The target is a DUF3081 domain-containing protein from Gammaproteobacteria, or possibly one domain of it: MEHKVDIQMVLSAFQKIRDNGQQTEEGFELQGVEAISSMDGYSIVMKDGHATLYLNFHNTFQFDSDTQDHAEALLHQIEEIDRNF

The starting design is an 80-residue minibinder: GLADYERELDAFERRVIEAGGAEFEYYRLFREQKRYIQRLIRNADTEEARKELEASMQYLRVQVRSFLEEVEEERRRRAQ

This is the structural model for those sequences.
């Protein structure tokens, strides 16, 4: 994989967004990142305006974004949330 | 240790069942994930295997919490 993602950090950030964020239609949002739980598969999803990160049970992940820079920006903001909250 | 993971898995299952888990598609998924983690417990003889086990447990913790919160929210919606 070209990206290294610390899945434990991402899971920690997901919980922090749900604990400290404002409720949205699909989940919670904190500092530009929305944390969404999938209704049917209970997948863990985090997104901003440009990229979406999906976490899977088998310790894998997928980014959906137009550019690698967008994926990296989302990951950076997730790291900031985990650091600061 | 490894026995703590087994106890945690059993506790999660009880909470899912108490929330009405047999009525949800999630319980089938939970059971599959529990079996996977139990295989990781049996094979946790290297540092790499133990890290994978902990990562899988952490994913399950987040997922179970999300499920239980969704069930509680649905209960509130029906009460309105």
């Amino acid at each position: 994989m070209e990206h290294k993602v610390d899945i434990q950090m991402v899971l920690s950030a997901f919980q922090k967004i749900r604990d400290n964020g404002q409720q949205t239609e699909e989940g919670f949002e904190l500092q530009g990142v929305e944390a969404i739980s999938s209704m049917d598969g209970y997948s863990i999803v985090m997104k901003d305006g440009h990229a979406t990160l999906y976490l899977n049970f088998h310790n894998t992940f997928q980014f959906d974004s137009d550019t690698q820079d967008h994926a990296e920006a989302l990951l950076h903001q997730i790291e900031e949330i985990d650091r600061n909250f | 240790g490894l026995a703590d993971y087994e106890r945690e898995l059993d506790a999660f299952e009880r909470r899912v069942i108490e929330a009405g888990g047999a009525e949800f598609e999630y319980y089938r998924l939970f059971r599959e994930q529990k079996r996977y983690i139990q295989r990781l417990i049996r094979n946790a003889d290297t540092e790499e295997a133990r890290k994978e086990l902990e990562a899988s447990m952490q994913y399950l913790r987040v997922q179970v919490r999300s499920f239980l919160e969704e069930v509680e929210e649905e209960r509130r919606r029906r009460a309105q």

The site on the target combines a helix (Leu11, Phe14, Gln15, Arg18, Asp19), neighbouring strands (Ser37, Ser43, Ile44, Leu55, Asn56, Asn59) and loops (Met39, Gly41, Tyr42, Phe57, His58). The binder faces it with its second and third helices. All structures and binding outcomes here come from computation, and none has been measured. Each round makes substitutions in the incumbent, the best design so far, and is compared with it.

## Round 1: Q33I/Y36S/Y59S

The binder's Gln33 and Tyr36 rest on the target's Phe57, with Tyr36 also reaching His58. Its Tyr59 lies against the target's Leu11, Ile44, Leu55, Asn56 and Phe57 and hydrogen-bonds to the Leu55 backbone.

The variant is predicted to bind much more weakly, and the starting design stays. No reliable pose emerges. Trading two aromatic rings for serines probably removes much nonpolar contact, though no single substitution can be blamed.

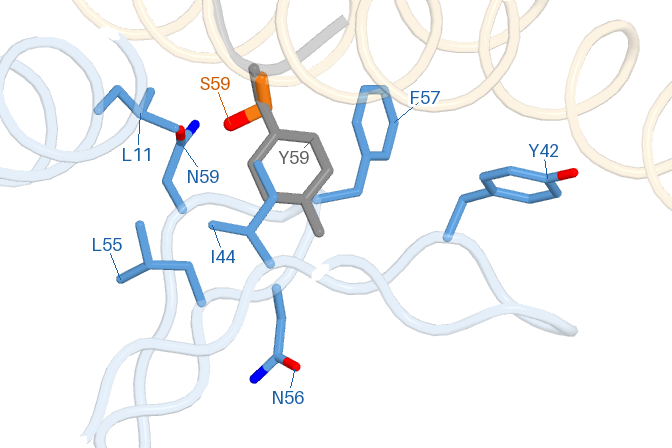
Y59S placed on the incumbent's pose near the target's Leu11, Ile44 and Phe57, with the old side chain gray, the new one orange and target residues blue. The close-ups each come from a single predicted structure, whose polar contacts are dashed; the text goes by what most predictions agree on, which may be fewer bonds.

## Round 2: Q33R/V62S

Gln33 on binder helix 2 touches the target's Phe57, while Val62 on helix 3 sits among the target's Leu11, Phe14, Gln15 and Ile44.

This pair is predicted to be severely damaging and is dropped. The binder has no dependable placement. A small, polar serine likely suits that mostly hydrophobic patch poorly, but the long, charged arginine may contribute too.

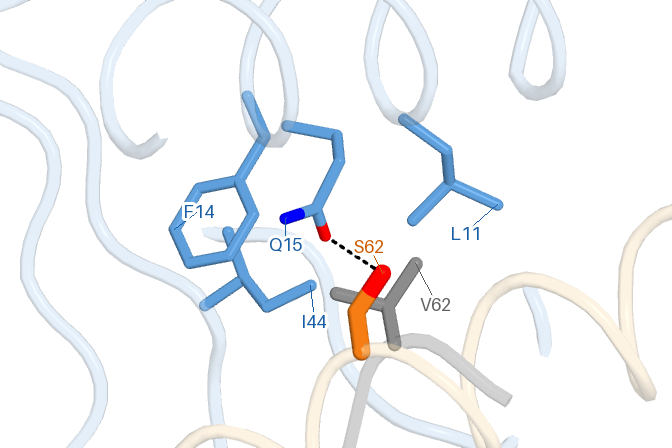
V62S with the target's Leu11, Phe14, Gln15 and Ile44.

## Round 3: I37F/Y59L

The binder's Ile37 contacts the target's Phe57, as does its Tyr59, which also extends to the target's Leu11 and Ile44.

Predicted binding is far weaker, with no trustworthy pose, so the incumbent holds. Both new residues are hydrophobic, which suggests that shape matters: leucine may not replace a flat ring, or Phe37 may crowd its surroundings.

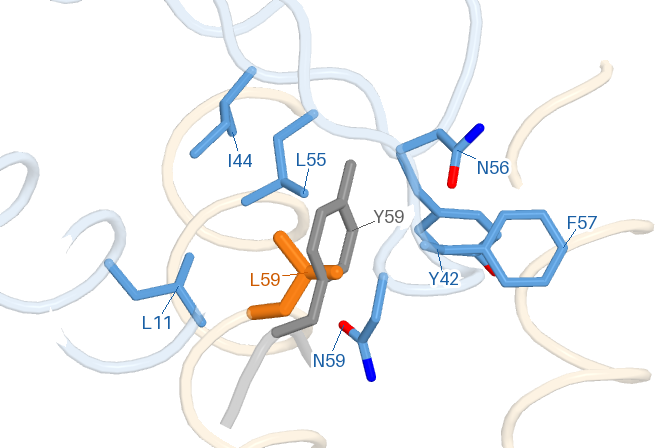
Y59L with the target's Leu11, Ile44, Leu55 and Phe57.

## Round 4: Q33Y

The binder's Gln33, lying against the target's Phe57, is now changed alone.

Tyrosine is predicted to bind more weakly and is not kept. It still meets Phe57, but the binder's Ile37 and Ser56 lose that ring, and its Tyr26 leaves the target's Tyr42. The binder's Tyr59 gains a hydrogen bond to the Tyr42 backbone. The added bulk may fit poorly, though these shifts do not establish a cause.

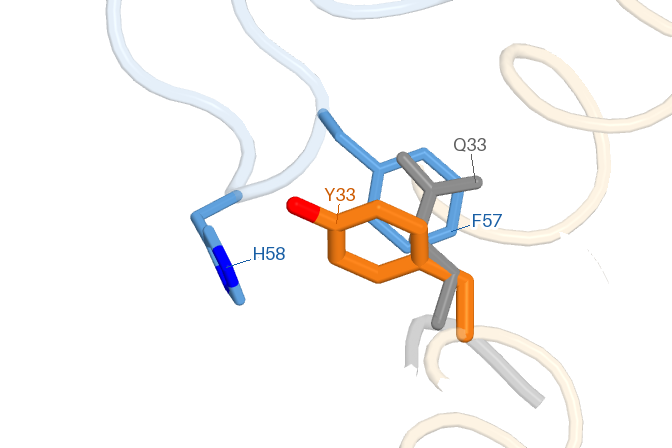
Q33Y beside the target's Phe57 and His58.

## Round 5: Q58M/E69Q

On binder helix 3, Gln58 touches the target's Gln8 and Leu11, and Glu69 forms a salt bridge with the target's Arg18.

Together the substitutions are predicted to be damaging, and neither is retained. Met58 contacts the target's Leu11 and Ser12, and Gln69 holds Arg18 by a hydrogen bond. The binder's Val62 loses Leu11 and its Tyr26 loses Tyr42. Altered packing along the target helix could be responsible, but the two effects cannot be separated.

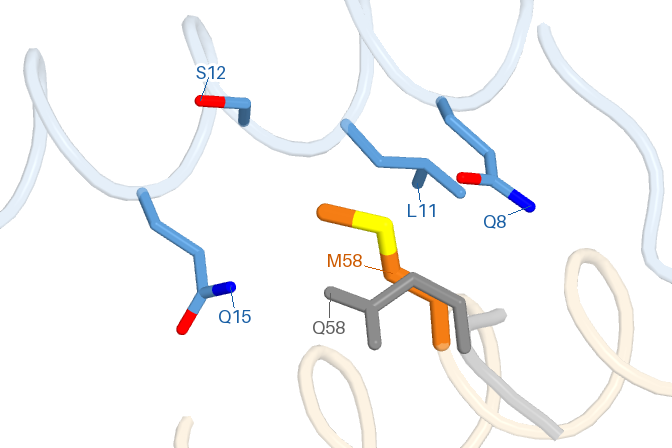
Q58M with the target's Gln8, Leu11, Ser12 and Gln15.

## Round 6: V62I

The binder's Val62 occupies the patch formed by the target's Leu11, Phe14, Gln15 and Ile44.

With isoleucine the design is predicted to bind more tightly, and it becomes the incumbent. Ile62 keeps all those neighbours, and its backbone hydrogen-bonds to the target's Arg18. The binder's Tyr59 adds hydrogen bonds to the target backbone at Tyr42 and Ile44, and the backbone of its Glu52 bonds to the target's Asn59. The extra carbon probably fills the patch better while preserving valine's branching. The peripheral contacts lost in round 4 disappear here too, so they are unlikely to explain that result.

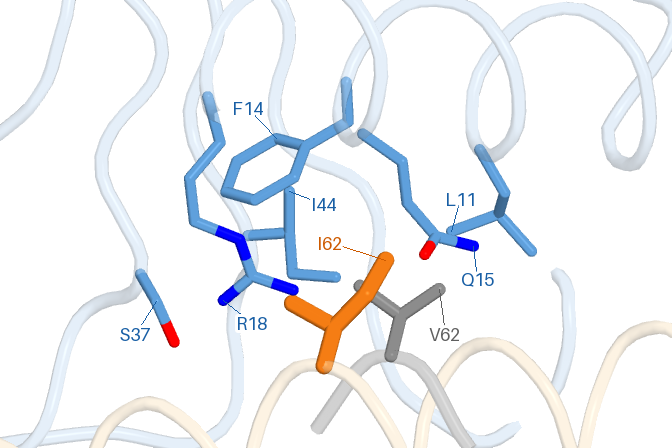
V62I among the target's Leu11, Phe14, Gln15, Arg18 and Ile44.

## Round 7: L29F

Leu29, on binder helix 2, leans on the target's Tyr42 and Phe57.

Phenylalanine is predicted to be tolerated, with essentially no change, and the incumbent keeps leucine. The ring retains both partners and adds the target's Gly41. The binder's Tyr59 trades backbone hydrogen bonds at the target's Ile44 and Leu55 for one at Gly41, and its Gln63 bonds to the Ser43 backbone. Gains and losses may simply cancel.

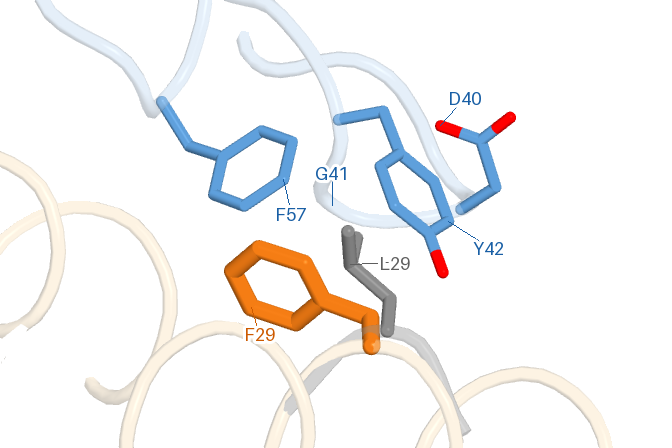
L29F with the target's Gly41, Tyr42 and Phe57.

## Round 8: Q33M/E52Q/I62L

The binder's Gln33 touches the target's Phe57, its Glu52 bonds through the backbone to the target's Asn59, and its Ile62 fills the patch by the target's Leu11 and Phe14.

The combination is predicted to bind far more weakly and is discarded. No convincing complex forms. Leucine branches farther from the backbone than isoleucine and may fit the patch badly, but the other substitutions are also candidates.

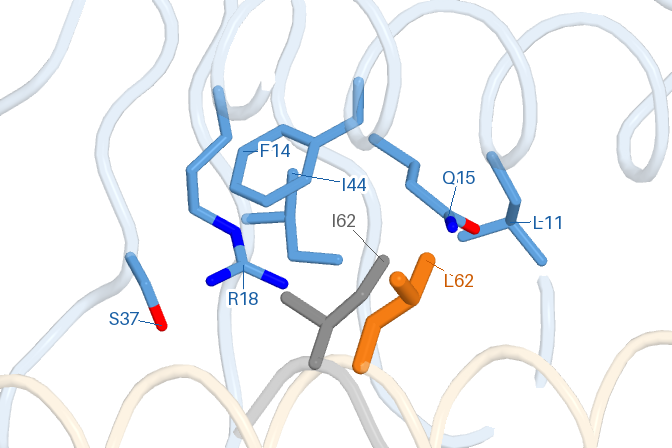
I62L with the target's Leu11, Phe14, Gln15 and Ile44.

## Round 9: E32D/Y59K/I62L

The binder's Glu32 only grazes the target's Tyr42 and Phe57. Its Tyr59 and Ile62 share the target's Leu11 and Ile44, and Tyr59 also hydrogen-bonds to the target backbone.

A heavily damaging effect is predicted, leaving the incumbent in place and the variant's pose unresolved. Lysine would bring a charge into largely nonpolar surroundings, a plausible cause. Leu62 again appears in company, so its own cost remains unknown.

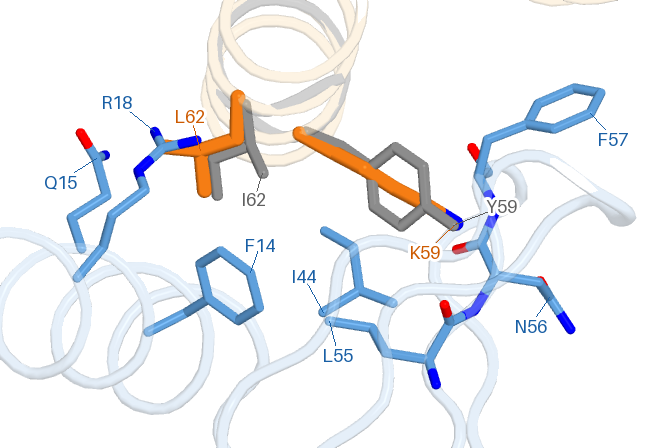
Y59K/I62L placed on the incumbent's pose near the target's Phe14, Ile44, Leu55 and Phe57.

## Round 10: Y59F

The binder's Tyr59 covers the target's Leu11, Ile44, Leu55, Asn56 and Phe57, and hydrogen-bonds to the target backbone at Tyr42, Ser43, Ile44 and Leu55.

Removing the hydroxyl is predicted to be about neutral, and tyrosine stays. Phe59 gives up the hydrogen bonds but keeps the packing and extends it to the target's Tyr42 and Ser43, while the binder's Ile62 loses Ile44. The ring appears to matter more than the hydroxyl, consistent with the poor predictions for variants carrying serine, leucine or lysine here.

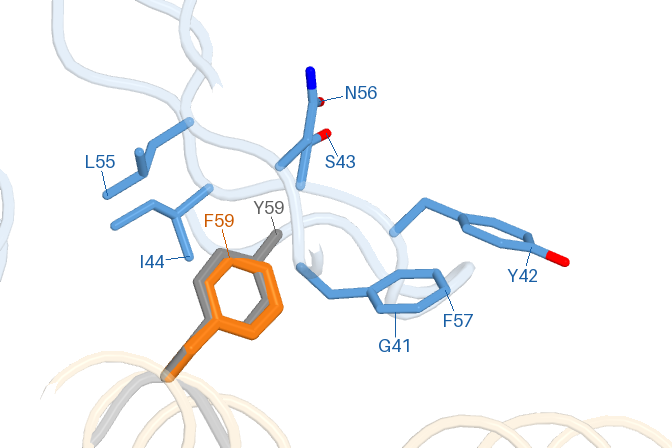
Y59F with the target's Tyr42, Ser43, Ile44, Leu55 and Phe57.

## Round 11: Y36F/I62D

The binder's Tyr36 lies on the target's Phe57 and His58, and its Ile62 nestles against the target's Leu11, Phe14 and Ile44.

Much weaker binding is predicted, without a credible pose, and the pair is set aside. Aspartate is the likelier cause, since burying a carboxylate among hydrocarbons is costly, although Y36F is not tested alone.

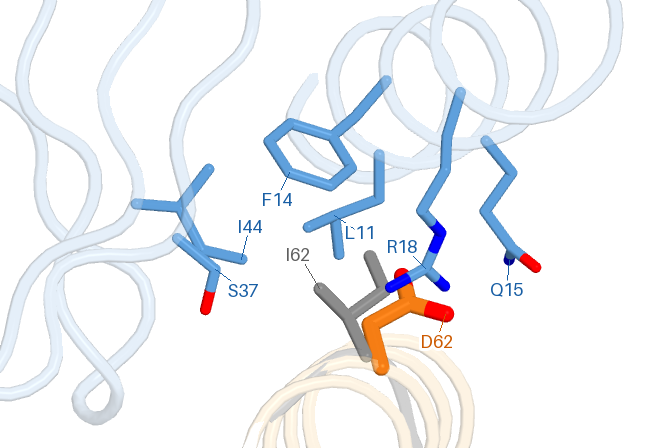
I62D placed on the incumbent's pose among the target's Leu11, Phe14, Arg18 and Ile44.

## Round 12: S56D/Q63R

On binder helix 3, Ser56 hydrogen-bonds to the target's Asn59 and Gln63 to the target's Ser37.

These substitutions are predicted to be very damaging, so the incumbent continues. The model cannot settle on a bound arrangement. Each replaces a neutral hydrogen-bonding residue with a larger, charged one, which may not fit against the target's strands.

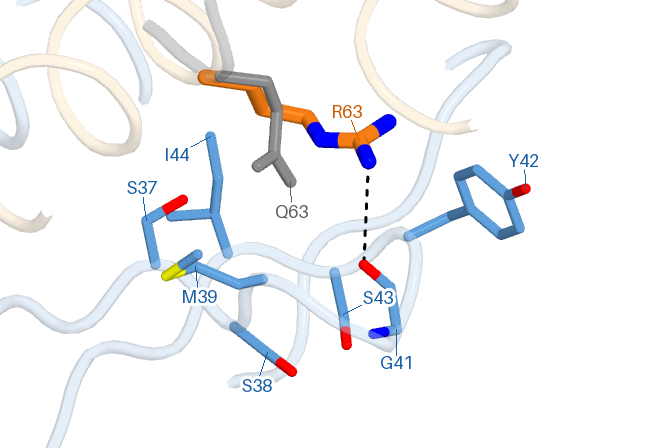
Q63R with the target's Ser37, Gly41, Tyr42 and Ser43.

## Round 13: L29W/Q63N/F67W

The binder's Leu29 contacts the target's Tyr42 and Phe57, its Gln63 bonds to the target's Ser37, and its Phe67 rests on the target's Met39.

The trio is predicted to bind much more weakly and goes no further. Its placement is uncertain. Two tryptophans may crowd the target loop, or the shorter asparagine may fall short of Ser37.

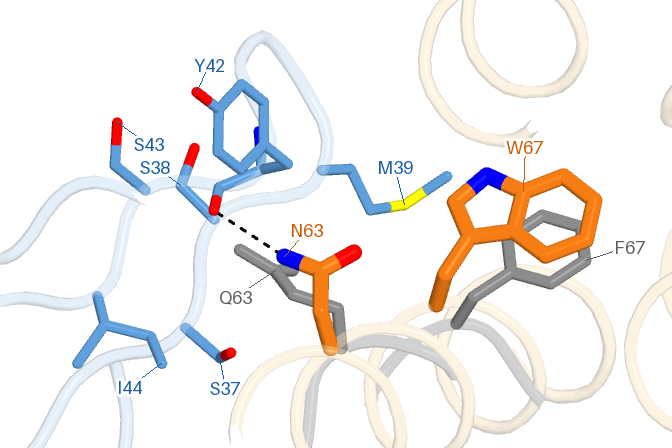
Q63N/F67W near the target's Ser37, Met39, Tyr42 and Ser43.

## Round 14: L29F/Q33A

The binder's Leu29 and Gln33, a helical turn apart, both touch the target's Phe57, and Leu29 also meets Tyr42.

This pair is predicted to be advantageous and joins V62I in the incumbent. Phe29 spans the target's Gly41, Tyr42 and Phe57, while Ala33 still touches Phe57. The hydrogen bonds rearrange as in round 7, and the binder's Glu69 regains its salt bridge with the target's Arg18. Because L29F alone makes no predicted difference, alanine seems to supply the gain, at least alongside Phe29. A small, helix-friendly side chain may let the rings settle together, which also fits the setback with Tyr33.

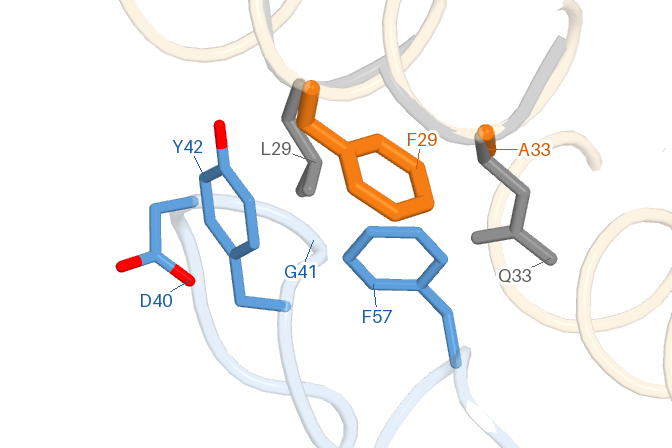
L29F/Q33A with the target's Gly41, Tyr42 and Phe57.

## Round 15: A55I/E69S/E70R

The binder's Ala55 only brushes the target's Ile7, Gln8, Leu11 and Asn59. Its Glu69 pairs with the target's Arg18, and its Glu70 makes marginal contact with the target's Met39.

The variant is predicted to bind more tightly, and all three substitutions carry forward. Ile55 sits against the target's Ile7, Gln8 and Asn59. Arg70 lies along the target's Ser37 and Met39 and hydrogen-bonds to the Ser37 backbone. Ser69 has no lasting contact, while the binder's Ile62 recovers the target's Ile44. Longer side chains probably fill space at both ends of the interface, though credit cannot be divided. The Glu69 salt bridge looks dispensable in this setting.

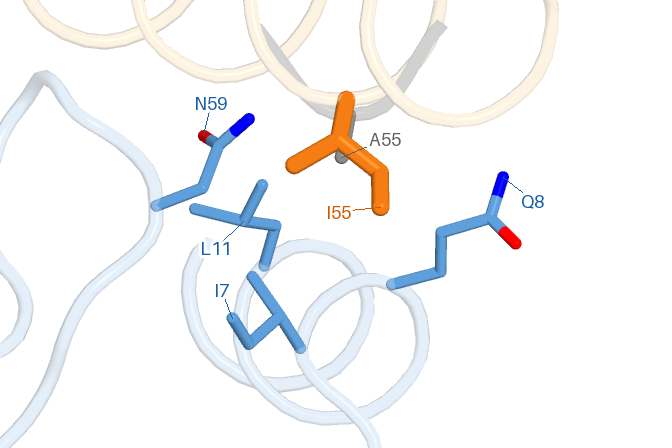
A55I with the target's Ile7, Gln8, Leu11 and Asn59.

## Round 16: F29W

The binder's Phe29 bridges the target's Gly41, Tyr42 and Phe57.

Weaker binding is predicted for tryptophan, so phenylalanine remains. Trp29 keeps Gly41 and Tyr42 and gains a hydrogen bond to the Gly41 backbone, but loses Phe57. Leucine and phenylalanine both reach the two target rings, which may be worth more than the new bond.

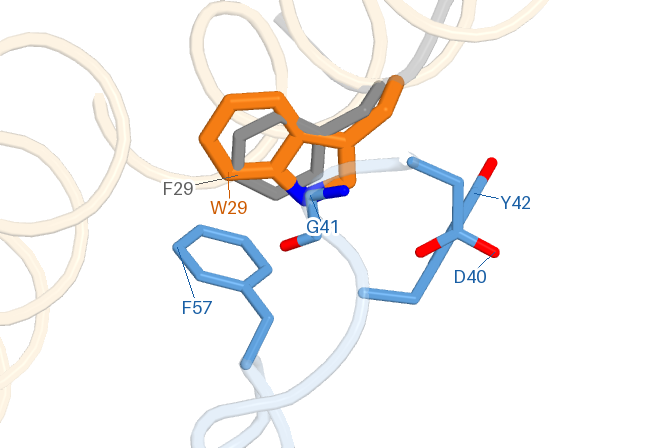
F29W beside the target's Gly41, Tyr42 and Phe57.

## Round 17: A33I/Y36K

The binder's Ala33 and Tyr36 both contact the target's Phe57, and Tyr36 also covers His58.

The pair is predicted to be damaging and is not adopted. Ile33 still touches Phe57, while Lys36 replaces the ring packing with a hydrogen bond to the Phe57 backbone. The binder's Ser56 and Gln63 lose their bonds to the target's Asn59 and Ser37. Lost aromatic cover, renewed bulk at position 33, or both may be responsible.

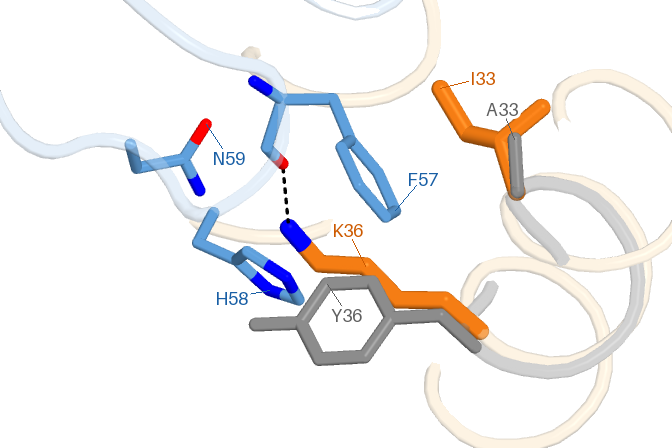
A33I/Y36K with the target's Phe57, His58 and Asn59.

## The resulting design

The best design overall comes from round 15 and carries L29F/Q33A/A55I/V62I/E69S/E70R. It is predicted to bind much more tightly than the start, with a confidently modelled interface.

Its sequence is: GLADYERELDAFERRVIEAGGAEFEYYRFFREAKRYIQRLIRNADTEEARKELEISMQYLRIQVRSFLSRVEEERRRRAQ

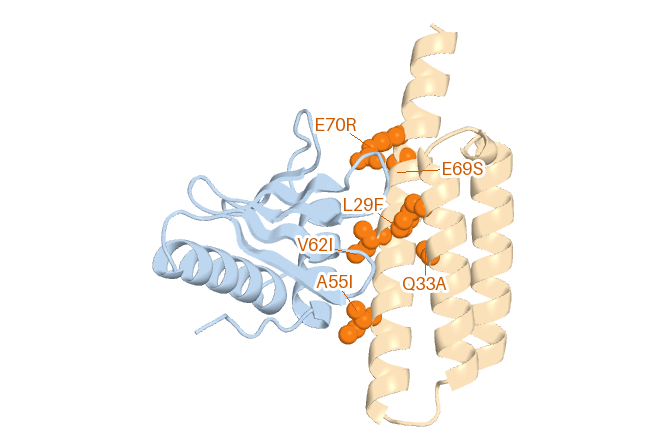
The whole final complex, with the target pale blue, the binder pale orange and the side chains that differ from the start as orange spheres.

## What the target wants

The predictions favor a hydrophobic centre on binder helix 3. Position 59 takes an aromatic ring, tyrosine or phenylalanine, between the target's Leu11, Ile44 and Phe57. Position 62 does best with isoleucine against the target's Leu11, Phe14 and Ile44. On helix 2, they favor Phe29 across the target's Tyr42 and Phe57, paired with a small Ala33 and with Tyr36 retained over Phe57 and His58.

Around this centre, the favored design keeps the binder's neutral Ser56 and Gln63 for hydrogen bonds to the target's Asn59 and Ser37, and its Arg65 for a salt bridge to the target's Asp19. Ile55 and Arg70 extend the contact at either end, though they are supported only as a set with Ser69.

The predictions argue against tryptophan at binder position 29 and tyrosine at 33. On the less direct evidence of combined substitutions, they also disfavor losing the ring at 36 or 59, serine, aspartate or leucine at 62, and introducing charges at 56 and 63. Overall, they favor well-fitted nonpolar packing over extra bulk or an additional hydrogen bond.